The target is a VRR-NUC domain protein from an uncultured Caudovirales phage. Its binding site is largely hydrophobic, made of a few strands, a glycine-rich loop and one face of a helix.

Target sequence: MTPEGLVKKTIKAMLSHHKVYYTMPLGAGFGVAGVPDFLCCVDGVFLAVEAKAGKGKTTALQDRQLAAIQAAGGHALVIREKNINELEEKLIWIKQNSTALRR

Starting minibinder, 77 residues in three helices: MSEEEKEFEEAFAEFMARFSKYSKAGLKKEIKALEESLRNAREIFKAGKFHPETAKAWKMQFKIIFRYLIELKKLLR

Both the structures and the effects on binding described here are calculated, not measured. Every edit is on the binder, and each trial is compared with the reference, the best design up to that point.

Trial 1 puts phenylalanine in place of Arg18 and leucine in place of Ala57, and predicted affinity decreases sharply. No reliable pose emerges. In the reference, Arg18 rests on target Phe30, while Ala57 of the third helix fits against target Phe46, Ile69 and Ala72. Leucine may overfill that space, though either edit could be responsible.

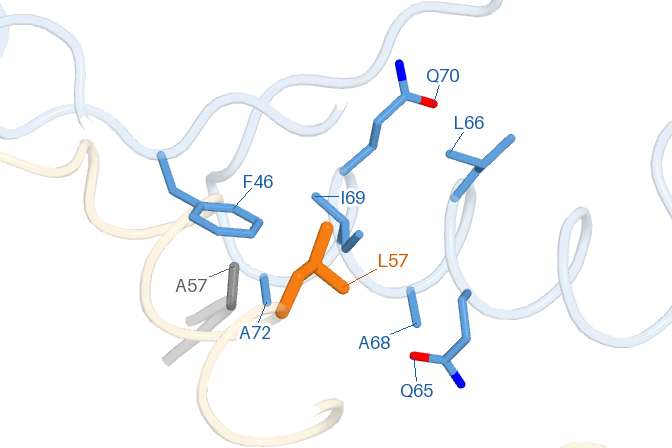
Leucine in place of Ala57, overlaid on the reference pose near target Phe46, Ile69 and Ala72, with the old side chain gray, the new one orange and target residues blue. Each close-up shows one of several predicted models, with close polar atoms joined by dashes; the discussion ignores those that don't recur across predictions.

With asparagine in place of Glu4 and glycine in place of Leu34, trial 2 is predicted to bind more weakly. Position 4 only grazes target Arg64 either way, but loses a complementary charge. Position 34 gives up its faint contact with target Val32, and binder Ile65 leaves target Val35. Glycine may also loosen the second helix.

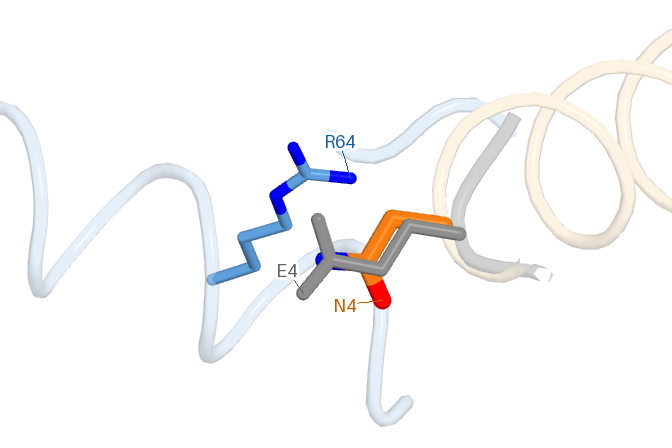
Asparagine in place of Glu4 beside target Arg64, with the old binder overlaid on the new pose.

Trial 3 has leucine in place of Tyr22 and histidine in place of Ala41. Computed binding goes down steeply, and the complex cannot be modelled with confidence. Binder Tyr22 has no stable target contact and Ala41 only brushes target Thr23, so the old contacts explain little.

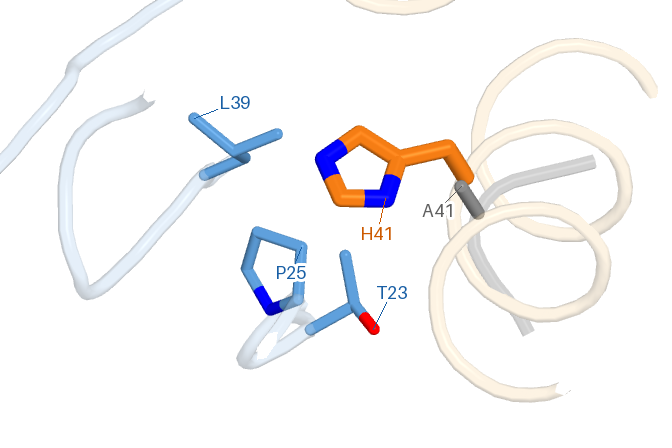
Histidine in place of Ala41, overlaid on the reference pose near target Thr23, Pro25 and Leu39.

In trial 4, methionine in place of Ala41 and lysine in place of Glu53 are predicted to strengthen binding. Met41 reaches Leu39 on a target strand, a plausible fit for a flexible, nonpolar chain. Lys53 lies against target Ala72, which the glutamate hardly touched and binder Lys56 now leaves. Binder Ser37 also gains a hydrogen bond to the backbone of target Pro25. The credit cannot be divided, and both edits enter the reference.

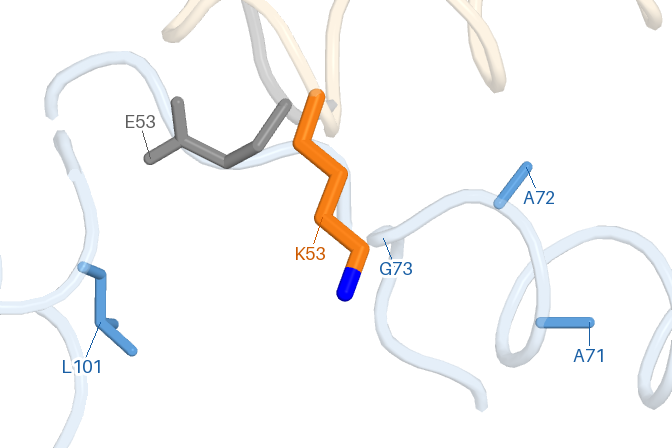
Lysine in place of Glu53, with target Ala72, Gly73 and Leu101.

Tyrosine in place of Ala33 and glutamate in place of Gln61 make trial 5 underperform badly in silico, with no dependable pose. In the reference, Ala33 skims target Gly27, while Gln61 sits among target Leu39, Phe46 and Ile69 and hydrogen-bonds to target Gln65. Burying a charge there is probably costly, although the ring at position 33 could also interfere.

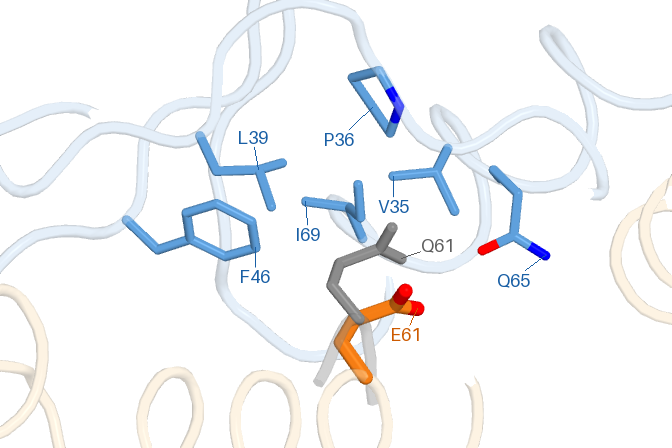
Glutamate in place of Gln61, overlaid on the reference pose among target Leu39, Phe46, Gln65 and Ile69.

For trial 6, with valine in place of Lys56 and tyrosine in place of Gln61, predicted affinity decreases. Position 56 makes no lasting contact before or after. Tyr61 keeps the glutamine's partners and adds target Val35 and Pro36, but binder Phe8, Ala11 and Ala57 lose their packing on target Ala33, Leu61 and Ile69, respectively. The ring may gain its contacts at the expense of the wider fit.

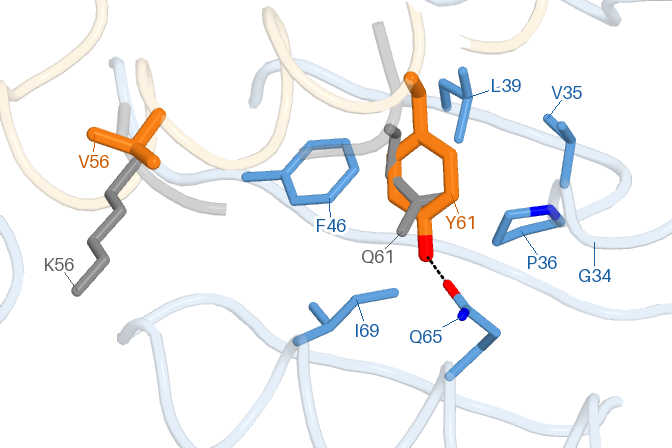
Tyrosine in place of Gln61, from the variant with valine in place of Lys56, near target Val35, Pro36, Leu39 and Phe46.

Trial 7, glycine in place of Tyr68, is predicted to bind far more weakly and yields no trustworthy pose. The tyrosine covers Leu26 and Val32 in the target's glycine-rich loop. Since this edit stands alone, the position evidently matters, probably for its broad packing surface and perhaps for helix stability too.

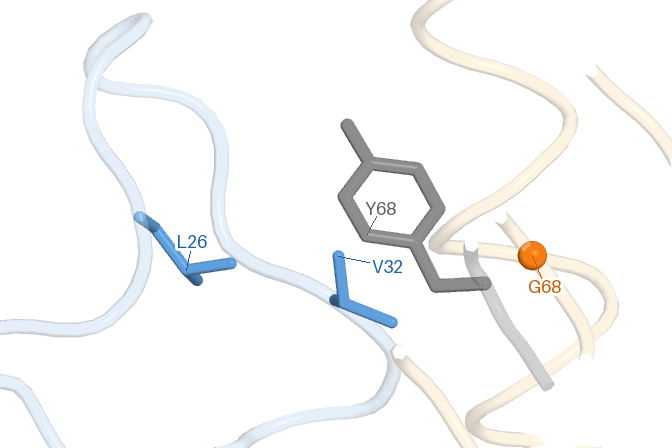
Glycine in place of Tyr68, overlaid on the reference pose beside target Leu26 and Val32.

Trial 8 combines tyrosine in place of Ile44 with threonine in place of His51, and computed binding goes down. Ile44 lies along target Tyr21, Tyr22 and Thr23. The tyrosine hydrogen-bonds to the backbone of target Tyr21 and Cys41 but abandons the rest of that strand. Thr51 keeps hold of target Arg102 yet loses the backbone hydrogen bond to target Gly44. Either loss could outweigh the new bonds.

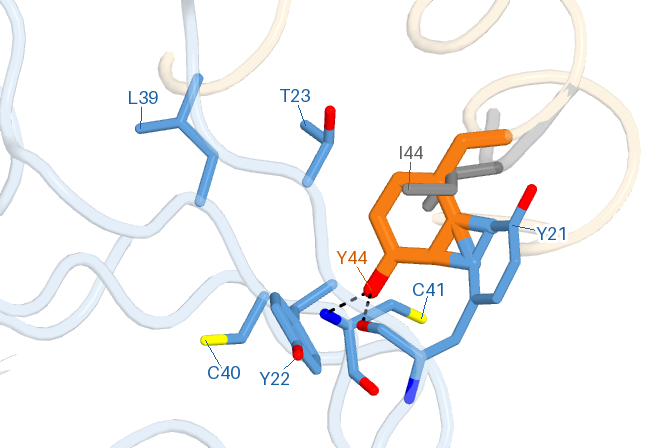
Tyrosine in place of Ile44, with target Tyr21, Tyr22, Thr23 and Cys41.

Predicted affinity increases in trial 9, which has threonine in place of Ser37. Both residues touch target Pro25, and threonine's extra methyl group may fit the proline ring more snugly, even though the serine's hydrogen bond to that backbone disappears. Farther away, binder Thr54 gains a hydrogen bond to the backbone of target Gly73. Thr37 is carried forward.

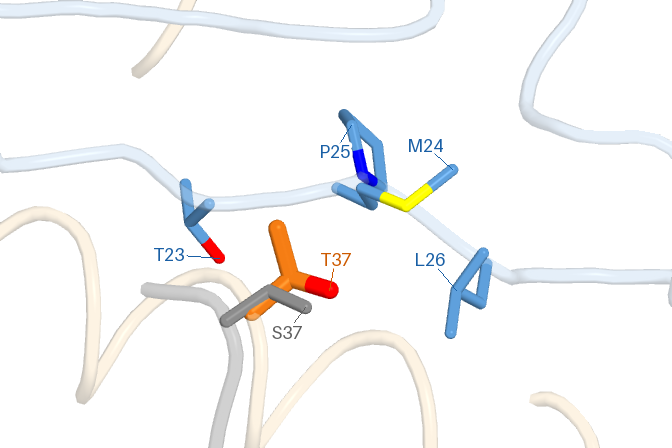
Threonine in place of Ser37, near target Met24, Pro25 and Leu26.

Trial 10, with glycine in place of His51 and serine in place of Thr54, outperforms the reference in silico. Gly51 sheds the histidine's contacts with target Asp43 and Arg102 but keeps the backbone hydrogen bond to target Gly44. Ser54 retains the bond to the backbone of target Phe46 and now packs against that residue too, while losing the bond to target Gly73. Binder Pro52 meets target Arg103. Smaller side chains may let this turn settle closer, and both edits are kept.

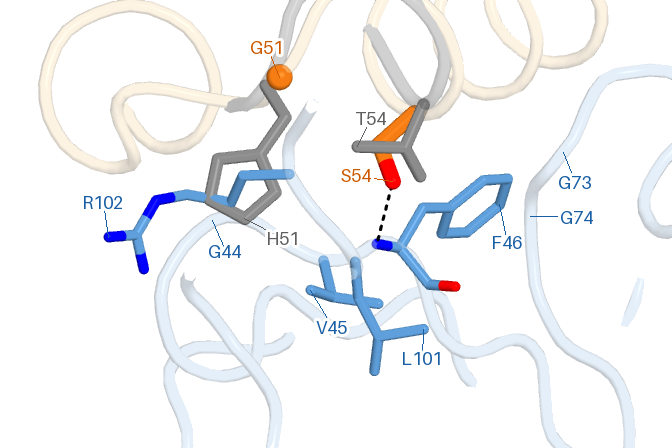
Serine in place of Thr54 and glycine in place of His51, with target Gly44, Val45, Phe46 and Arg102.

Phenylalanine in place of Ile44, in trial 11, is predicted to weaken binding greatly. The ring keeps the isoleucine's partners and adds target Cys40 and Cys41, so lost contacts are not the explanation. Together with trial 8, this suggests that an aromatic ring is the wrong shape for this stretch of the target's strands.

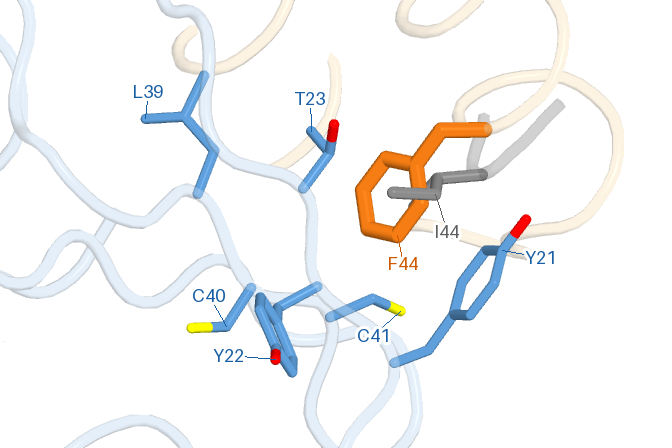
Phenylalanine in place of Ile44, with target Tyr21, Tyr22, Thr23, Cys40 and Cys41.

Trial 12 uses isoleucine in place of Phe15 and glutamate in place of Arg18, leaving predicted affinity about the same. Position 15 trades target Gly29 and Val32 for target Ala33, and position 18 loses a marginal contact with target Val32. This edge of the first helix seems tolerant, and the reference stands.

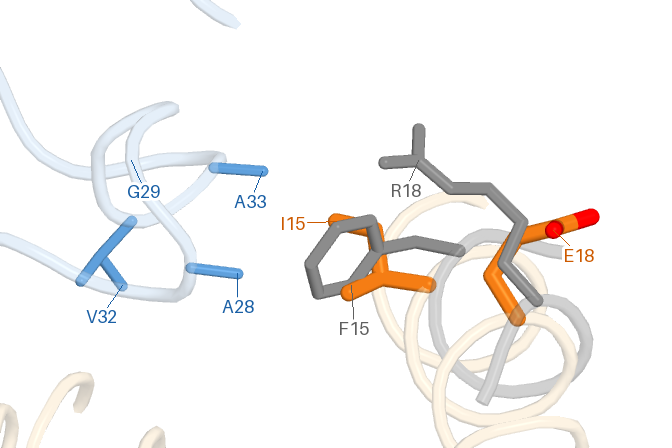
Isoleucine in place of Phe15 and glutamate in place of Arg18, near target Gly29, Val32 and Ala33.

With serine in place of Ala33 in trial 13, computed binding hardly moves. The alanine nestles against target Leu26, whereas serine only grazes it, and binder Thr37 loses a hydrogen bond to that leucine's backbone. These contacts appear to matter little, and alanine stays.

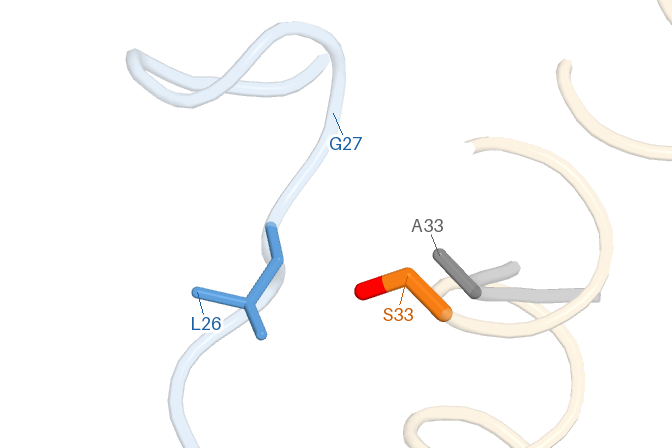
Serine in place of Ala33, beside target Leu26 and Gly27.

Trial 14 pairs aspartate in place of Gly26 with phenylalanine in place of Ile44, and is predicted to bind much more weakly. Position 26 stays clear of the target. Phe44 again spreads onto target Cys40 and Cys41, and now onto target Leu39 as well. Trial 11 shows that this ring alone can account for a large predicted loss.

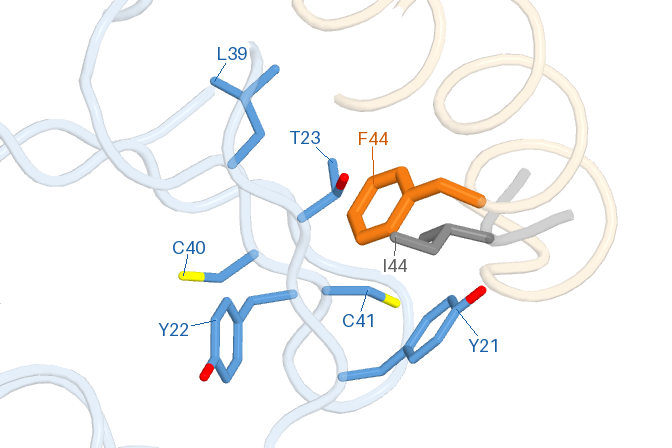
Phenylalanine in place of Ile44, with target Tyr21, Thr23, Leu39 and Cys41.

In trial 15, with phenylalanine in place of Ala33 and methionine in place of Lys49, predicted affinity decreases severely and the pose becomes uncertain. Lys49 only skirts target Gly44 and Arg102, while Ala33 sits against target Leu26. As in trial 5, a ring at position 33 may crowd the target's loop, where serine is tolerated, but neither ring is tested alone.

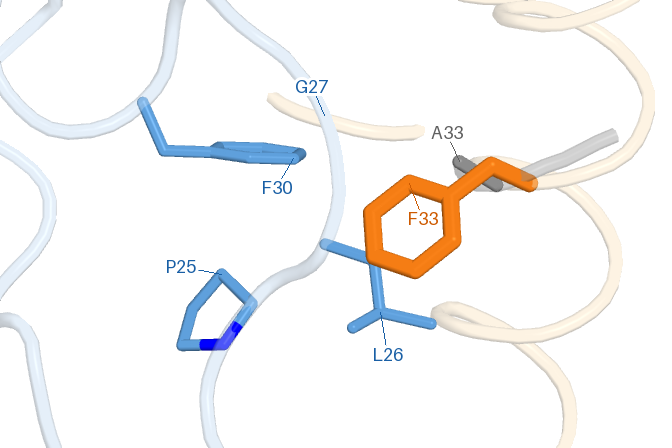
Phenylalanine in place of Ala33, overlaid on the reference pose near target Leu26, Gly27 and Phe30.

Trial 16 brings methionine in place of Phe15 and arginine in place of Lys56, and computed binding goes up. Met15 keeps target Val32 and exchanges target Gly29 for target Ala33, while position 56 still only brushes target Ala72. Binder Glu7 gains a hydrogen bond to the backbone of target Leu61, and binder Phe8 reaches target Gly34. The flexible methionine may help the first helix seat itself, though its effect is not isolated. Both edits are kept.

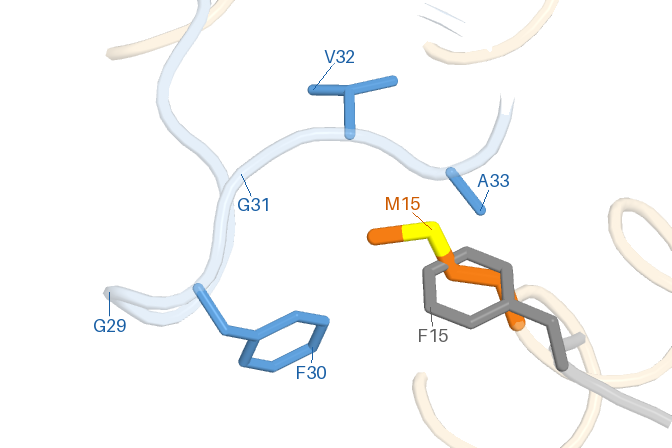
Methionine in place of Phe15, with target Gly29, Val32 and Ala33.

This design is the best overall. It carries Met15, Thr37, Met41, Gly51, Lys53, Ser54 and Arg56, has a confidently modelled interface, and is predicted to bind far more tightly than the start.

Final sequence: MSEEEKEFEEAFAEMMARFSKYSKAGLKKEIKALEETLRNMREIFKAGKFGPKSARAWKMQFKIIFRYLIELKKLLR

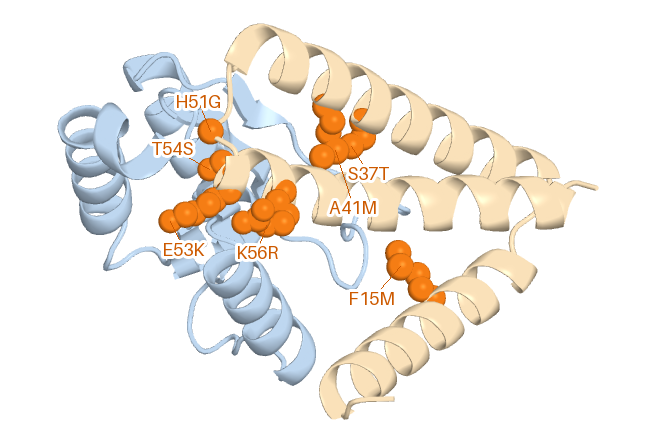
The final complex, with the target pale blue, the binder pale orange and side chains that differ from the start as orange spheres.

The predictions favor closely fitted, mostly nonpolar packing on this target. Binder Phe50, Trp58 and a neutral Gln61 cover the patch around target Leu39 and Phe46, while Met41 reaches its edge and a small Ala57 fits alongside. The target's strands suit a branched aliphatic residue at binder position 44, and target Pro25 suits threonine at 37. The glycine-rich loop wants the large side chain of binder Tyr68 and accepts a flexible methionine at 15. Small residues at binder positions 51 and 54 do well together, keeping backbone hydrogen bonds to target Gly44 and Phe46, and binder Glu4 and Glu7 form salt bridges with target Arg64.

The clearest things to avoid, by prediction, are phenylalanine at binder position 44 and glycine at 68. Paired edits also caution against rings at 33, leucine at 57, and glutamate or tyrosine at 61. Extra contacts from a bulkier side chain do not in themselves raise predicted affinity here.